Target, a SnoaL-like polyketide cyclase from Actinomycetes: MEAFRALYTDPVTVNGAALTAGDLVTRARALQQTFEGAQHEVVAVVEDGDRVALAFRVGGRQVGPLGTAAGPLPPTGRHVELRVVDVLTLTGGRISDVWTVADELGALAAVGAVALVPDALV

Starting binder, a 126-residue nanobody (VHH): QVQLQESGGGLVQAGGSLRLSCAASGNFLMVLNMGWYRQAPGKERELVASIFIFAFISYADSVKGRFTISRDNAKNTVYLQMNSLKPEDTAVYYCAAEVLVKDDDDDDTYEIYDYWGQGTQVTVSS

Computed backbone of the complex, before any changes:
Amino acid sequence: MEAFRALYTDPVTVNGAALTAGDLVTRARALQQTFEGAQHEVVAVVEDGDRVALAFRVGGRQVGPLGTAAGPLPPTGRHVELRVVDVLTLTGGRISDVWTVADELGALAAVGAVALVPDALV
Amino acid sequence: QVQLQESGGGLVQAGGSLRLSCAASGNFLMVLNMGWYRQAPGKERELVASIFIFAFISYADSVKGRFTISRDNAKNTVYLQMNSLKPEDTAVYYCAAEVLVKDDDDDDTYEIYDYWGQGTQVTVSS
């Protein structure tokens, strides 16, 4: 039984983009380089038909760059926690589609990387 | 329905190296977390190293820089490379996994279960 090939179709759709098994390995290696001392907690699993929703927290010391929509966050050395929801679609017992959301704003705010612009609050 | 099989333990002199393996088999949707714990005589079981679904890796402070966890996706196997071994590393080492399993009796039900291997002895002599 092979981990990625047994779990995912090749390609798999992630947030509307087709990714290969090689793309998944590349993403996993990037995450391994970003965090040290990773901790996780699965909060909920919800199933309906061919879909599974998985809610979890994941956090660790940020010792490598963290990619964001605003560019990479340099290593802070601080604990960073993400709240994540994945919605997985199953085809033939393998994951064929992932819709994923992570609370990036909360994580960036917690380490002081972002702040609200005061004029936007008025 | 899920089995974890450890291998690679044994006797080694201080300063030596060992590589532990753990192969997962059975009927499951996804391995969420996989790692290594150890228990020395008279002590509580402690986390040594783990890897969570997106390759978030954790190590116990006592093994940082000496031990490396890795995964071979083609074999559904996780490894623990143990270098610069010390007598205090002597313990039974257990593979453990958090696994998302589809209930065979109810195809609409998914549960998270913890699975453990039988353990492999590591003995480090001075």

Residues are numbered sequentially along each chain, without an antibody numbering scheme. All structures and binding outcomes here are computed, and none is measured.

The site is a largely hydrophobic stretch of target strands (Val42, Val45, Leu54, Phe56, Val58) with an adjoining helix (Leu31) and loop (Ala38). Target His40 lies amid the contacts, and Glu36 and Glu47 supply negative charge. The binder's CDR2 lays Phe52, Ile53 and Phe54 against target Phe56, while its own Phe56 rests on target Leu31, Ala38 and Val58. In CDR1, Leu32 meets target Leu54 and Asn33 meets target His40. CDR3 covers target Val42, Val45 and Glu47, and its Glu98 hydrogen-bonds to target His40. Framework Lys64 pairs with target Glu36.

Each round mutates the incumbent, the best design so far, and is judged against it.

## Round 1: positions 29 and 114

Mutating leucine 29 to arginine in CDR1 and aspartate 114 to lysine in CDR3 strengthens the predicted association with the target. Leu29 only grazes target Val52. Arg29 lies against target Glu47, forms a salt bridge with it and hydrogen-bonds to the backbone of Gly49, a good match between a long cationic side chain and an acidic edge. Position 114 makes no lasting contact as either residue.

The pose shifts: binder Ile53 gains target Leu7, binder Phe56 gains target Gln39 and His40, and binder Glu98 loses its hydrogen bond. Arg29 is the more visible explanation, but neither mutation is tested alone. Both are carried forward.

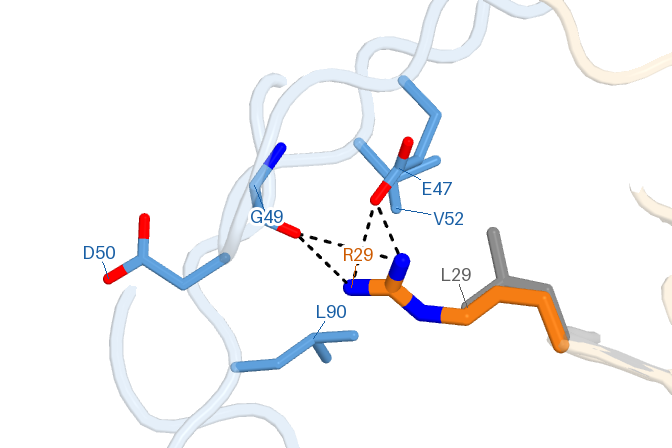
Leucine 29 (gray, old binder laid onto the new pose) to arginine (orange), with target Glu47, Gly49, Asp50, Val52 and Leu90 in blue. Each close-up shows one of several predicted models, with close polar atoms joined by dashes; a bond that most other predictions lack is treated as absent in the text.

## Round 2: position 56

For phenylalanine 56 to tryptophan in CDR2, the computed change in binding is a large decrease. The incumbent's ring sits among target Leu31, Phe35, Ala38, Gln39, His40 and Val58, whereas the variant cannot be placed reliably. The larger indole may not fit a space so closely surrounded. Phe56 stays.

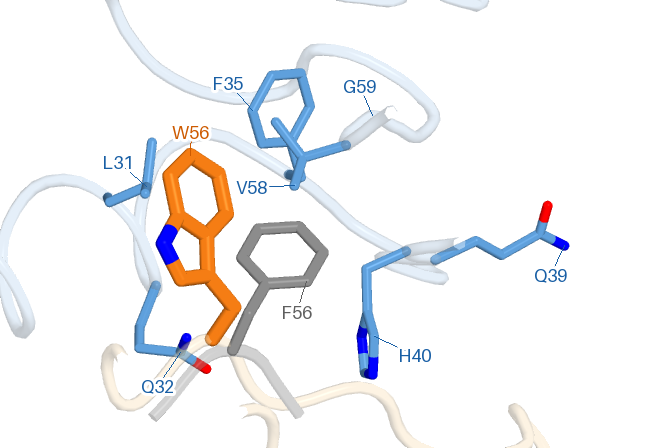
Phenylalanine 56 to tryptophan, with target Leu31, Gln32, Phe35, Gln39, His40, Val58 and Gly59.

## Round 3: position 30

Introducing methionine 30 to leucine into CDR1 raises the predicted affinity. Met30 brushes target Val52, Leu88 and Ile95, and Leu30 brushes only Leu88, so the contacts do not explain the gain. Leucine is similarly hydrophobic but less flexible, which might help settle the loop. Leu30 joins the incumbent.

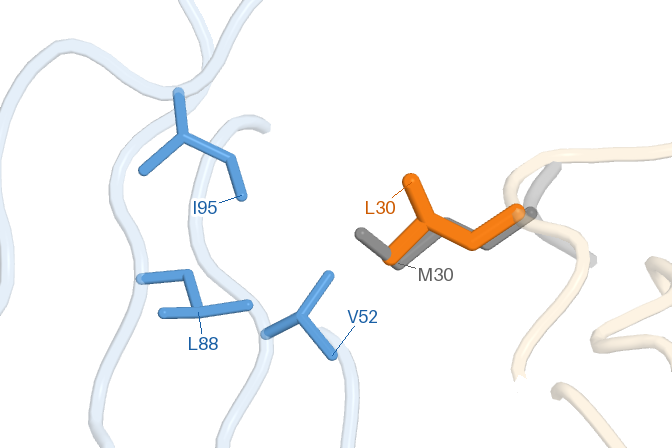
Methionine 30 to leucine, with target Val52, Leu88 and Ile95.

## Round 4: position 51

Isoleucine 51 to lysine, in CDR2, versus the incumbent: the predicted advantage goes to the incumbent by a wide margin. Ile51 scarcely reaches target His40 and Lys51 has no persistent partner, so the larger changes lie elsewhere. Binder Leu32 leaves target Val42, Ser50 loses its hydrogen bond to target His40, and Phe54 leaves target Tyr8. New contacts from binder Ala55 and Ile57 to target Ala28 and Gln32 do not compensate. The isoleucine probably supports the shape of CDR2, and it is retained.

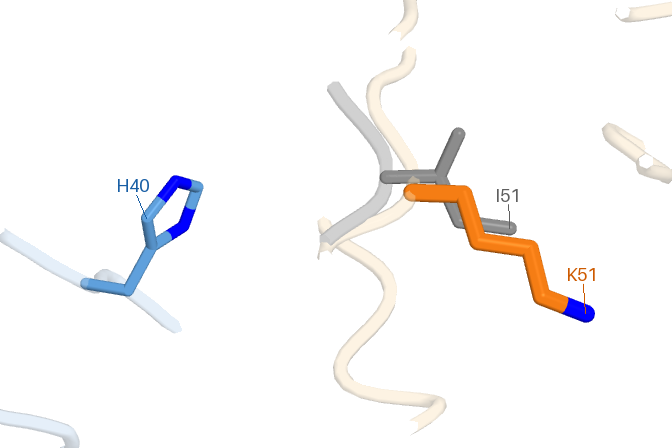
Isoleucine 51 to lysine, with target His40.

## Round 5: positions 56 and 110

With phenylalanine 56 to leucine and, in CDR3, tyrosine 110 to tryptophan, predicted affinity goes down. Leu56 keeps target Leu31, Ala38 and Val58 but gives up Gln32, Phe35, Gln39 and His40. Trp110 leans on target Glu47 as the tyrosine does. Binder Asn33 and Ser50 lose their hydrogen bonds to target His40, though Asn33 still touches it, and binder Leu32 leaves target Val42. An underfilled pocket at position 56 is a plausible cause, but the tryptophan may contribute. Neither mutation is kept.

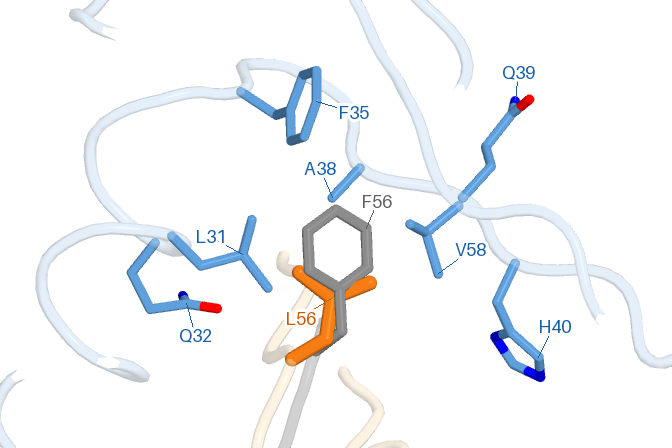
Phenylalanine 56 to leucine, with target Leu31, Gln32, Phe35, Ala38, Gln39, His40 and Val58.

## Round 6: positions 32 and 56

In the variant combining leucine 32 to arginine, in CDR1, with phenylalanine 56 to leucine, the modelled hold on the target is far weaker. No trustworthy pose emerges. Leu32 normally nestles against target Val42 and Leu54, which offer nothing to offset a buried charge. Leu56 still allows a pose in round 5, casting suspicion on the arginine, although this pair cannot separate the effects. The incumbent stands.

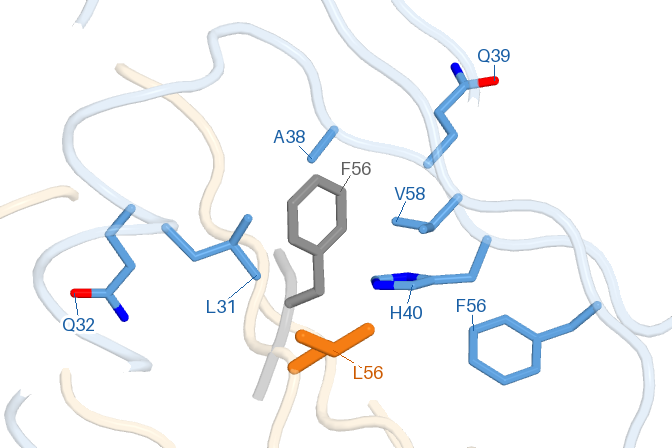
Phenylalanine 56 to leucine, with target Leu31, Gln32, Ala38, Gln39, His40, Phe56 and Val58.

## Round 7: positions 29 and 52

Changing arginine 29 to phenylalanine and, in CDR2, phenylalanine 52 to valine greatly weakens the predicted association. The binder's placement becomes uncertain. Phenylalanine cannot reproduce the arginine's salt bridge to target Glu47 or its hydrogen bond to Gly49. Valine is probably too short to span target His40, Val42 and Phe56 as binder Phe52 does. Either loss could matter, and both mutations are dropped.

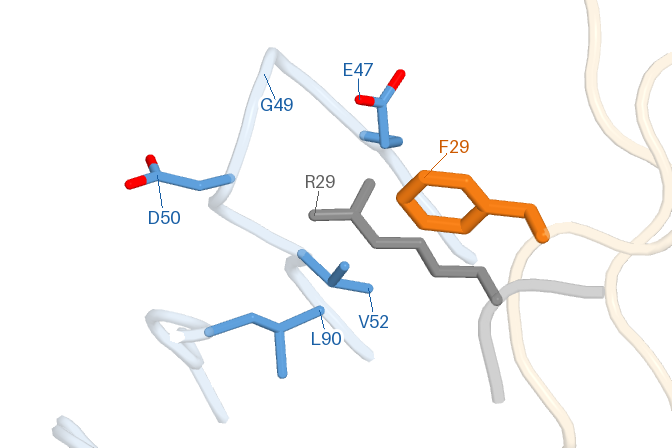
Arginine 29 to phenylalanine, with target Glu47, Gly49, Asp50, Val52 and Leu90.

## Round 8: positions 58 and 110

For serine 58 to lysine in CDR2, together with tyrosine 110 to tryptophan, computed binding shows a large decrease. The small Ser58 hydroxyl hydrogen-bonds to target His40 and the backbone of Ala38. Lys58 instead lies along target Gln39 and bonds to it, while Trp110 adds a hydrogen bond to target Glu47. Meanwhile binder Leu32, Ser50 and Phe54 lose target Val42, His40 and Tyr8, respectively. The new bonds appear to be a poor trade for the original seating, and neither mutation is adopted.

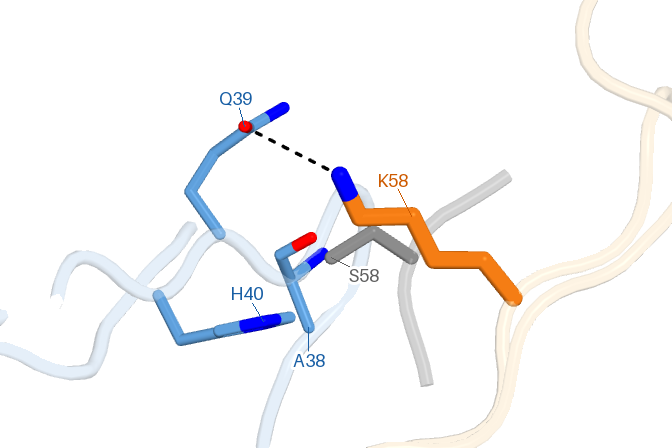
Serine 58 to lysine, with target Ala38, Gln39 and His40.

## Round 9: position 32

Introducing leucine 32 to glutamate sharply lowers the predicted affinity. With this change alone, the complex no longer takes a dependable arrangement. A carboxylate against target Val42 and Leu54 would have to shed water without finding a polar partner. Together with round 6, this suggests that the spot accepts neither sign of charge. Leu32 remains.

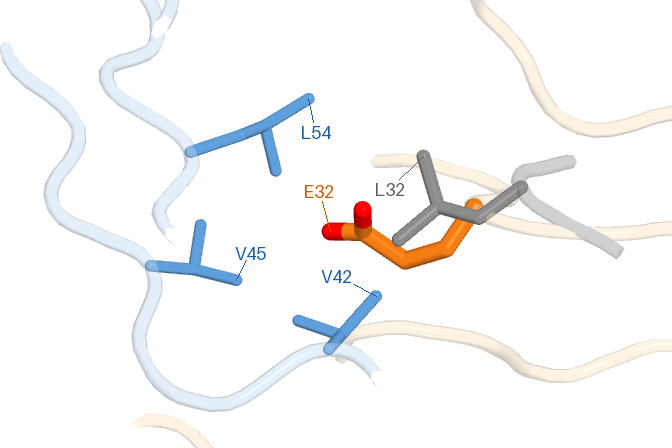
Leucine 32 to glutamate, with target Val42, Val45 and Leu54.

## Round 10: position 110

Tyrosine 110 to histidine versus the incumbent: the predicted advantage goes to the variant. Tyr110 rests on target Glu47, whereas the smaller His110 just skims Val45 and Val46. No added contact accounts for the improvement. A smaller ring may ease crowding near target Glu47, which binder Arg29 also engages. His110 is carried forward.

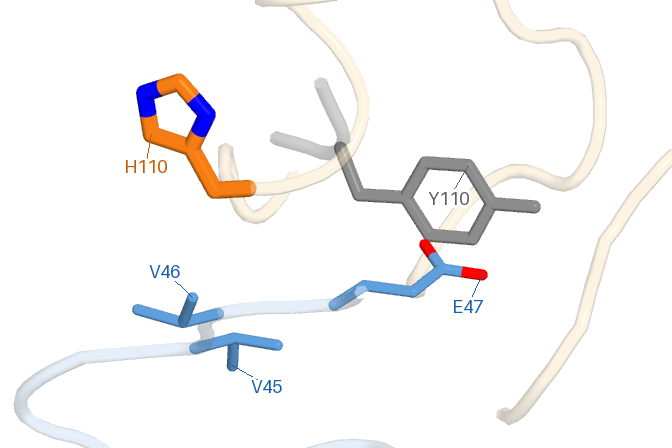
Tyrosine 110 to histidine, with target Val45, Val46 and Glu47.

## Round 11: positions 32 and 58

With leucine 32 to asparagine and serine 58 to alanine, predicted affinity falls steeply. No convincing complex forms in the model. Asparagine brings a polar amide to target Val42 and Leu54, and alanine lacks the hydroxyl that bonds to target Ala38 and His40. The result fits a need for hydrophobicity at position 32, but the missing hydroxyl could share the blame. The incumbent is unchanged.

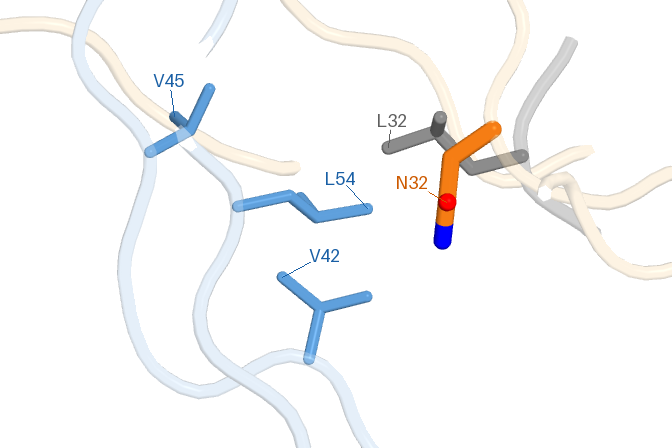
Leucine 32 to asparagine, with target Val42, Val45 and Leu54.

## Round 12: position 58

In the serine 58 to lysine variant, this time without a second mutation, the modelled hold is weaker. Lys58 makes only glancing contact with target Ala38 and His40, replacing neither of the serine's hydrogen bonds. Binder Ser50 also loses target His40, and binder Phe56 loses target Gln39. Lysine is probably too long for this close polar network. The drop is smaller than in round 8, where position 110 holds tryptophan. Ser58 stays.

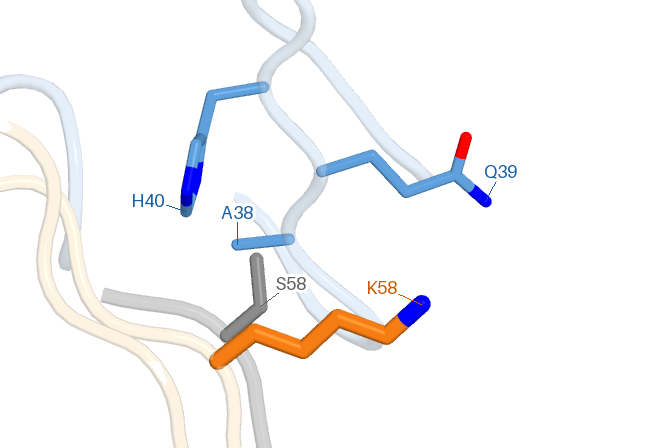
Serine 58 to lysine, with target Ala38, Gln39 and His40.

## Round 13: positions 56 and 110

Mutating phenylalanine 56 to tryptophan and histidine 110 to tryptophan greatly weakens the predicted association. The pose shifts, with Trp56 keeping target Leu31, Phe35 and Val58 but losing Gln32, Ala38, Gln39 and His40. Trp110 lies against target Glu47 and hydrogen-bonds to it. Binder Ala55 and Ile57 gain packing on the target helix, but Leu32 leaves target Val42, and Asn33 and Ser50 no longer bond to target His40. Given round 2, Trp56 could account for much of the decline. Neither mutation is retained.

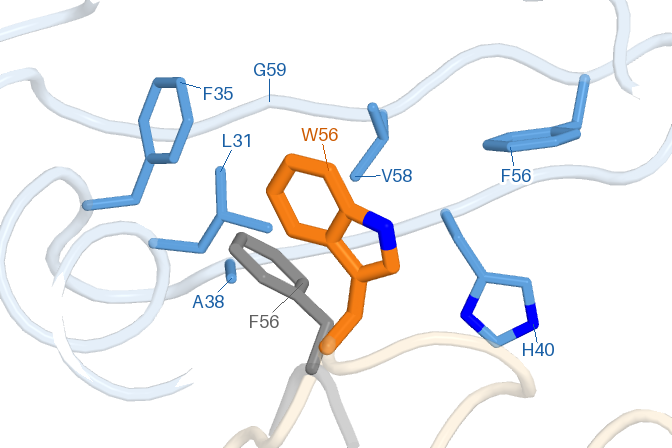
Phenylalanine 56 to tryptophan, with target Leu31, Phe35, Ala38, His40, Phe56, Val58 and Gly59.

## Round 14: positions 29 and 54

For arginine 29 to lysine with phenylalanine 54 to valine in CDR2, the computed change is a large decrease in binding. Arg29 now bridges both target Glu47 and Asp50, bonds to the Gly49 backbone and touches Leu90. Lys29, lacking the broad guanidinium group, keeps only Glu47.

Binder Phe54 fills a hydrophobic space among target Tyr8, Leu54, Phe56 and Leu88. Val54 packs only against Leu88, with a backbone hydrogen bond to Tyr8. Binder Leu32, Ser50 and Ile53 also lose contacts. Both mutations thin the interface, so neither can be singled out, and both are discarded.

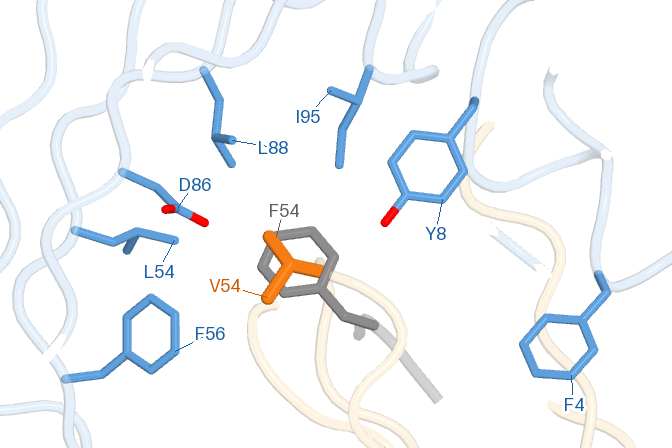
Phenylalanine 54 to valine, with target Phe4, Tyr8, Leu54, Phe56, Asp86, Leu88 and Ile95.

## Round 15: position 52

Introducing phenylalanine 52 to leucine leaves the predicted affinity about the same. Leu52 keeps target His40 and Phe56 but releases Val42. Binder Leu32 gains target Val45 and binder Ile112 gains target Ala44, perhaps offsetting the loss. An aromatic ring seems dispensable here if enough hydrophobic bulk remains. With no clear gain, the incumbent keeps Phe52.

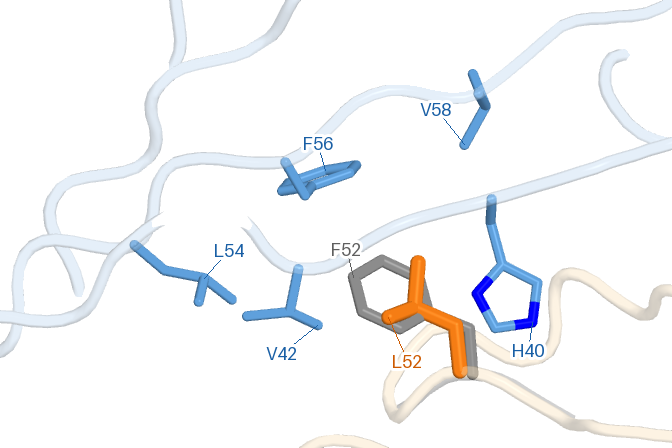
Phenylalanine 52 to leucine, with target His40, Val42, Leu54, Phe56 and Val58.

## The resulting design

The best design is the round 10 variant, carrying leucine 29 to arginine, methionine 30 to leucine, tyrosine 110 to histidine and aspartate 114 to lysine. It is predicted to bind far better than the starting nanobody, with moderate confidence in the modelled interface.

Final sequence: QVQLQESGGGLVQAGGSLRLSCAASGNFRLVLNMGWYRQAPGKERELVASIFIFAFISYADSVKGRFTISRDNAKNTVYLQMNSLKPEDTAVYYCAAEVLVKDDDDDDTHEIYKYWGQGTQVTVSS

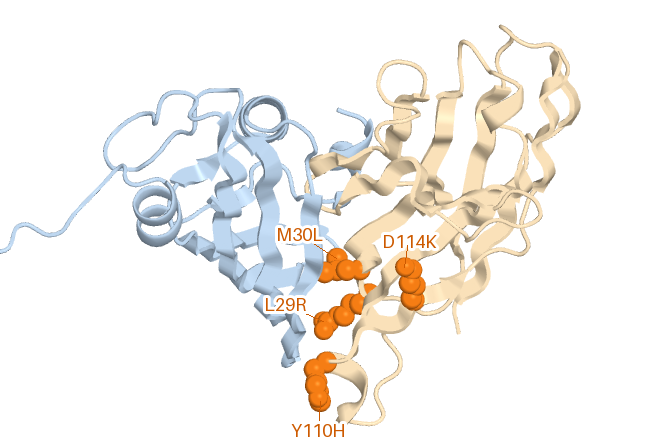
The whole final complex, with the target in pale blue, the binder in pale orange and the side chains that differ from the start as orange spheres.

## What the predictions favor

The predictions favor a closely fitted hydrophobic center. Binder position 56 suits phenylalanine, between target Leu31, Phe35, His40 and Val58; variants with tryptophan or leucine there all fare worse. Position 32 suits leucine against target Val42 and Leu54, with charged and polar replacements best avoided. Position 52 accepts phenylalanine or leucine. Phenylalanine also looks well suited to position 54, though it is never changed alone. Binder Leu100 and Ile112 extend the hydrophobic cover over target Val45 but are untested.

Polar contacts gather at two places. Target His40 is served by the short side chains of binder Asn33, Ser50 and Ser58, and every lower-ranked variant that retains a pose loses the Ser50 bond. At the acidic edge formed by target Glu47 and Asp50, the models favor arginine at position 29, although that evidence comes only from paired mutations.

At the margins, the predictions prefer leucine to methionine at position 30 and histidine to tyrosine at 110, even though each touches less of the target. Lys114 has no demonstrated role of its own. The things to avoid are lysine at 51 or 58, probably tryptophan at 110, and any new peripheral contact that comes at the cost of the seating around target His40 and Val42.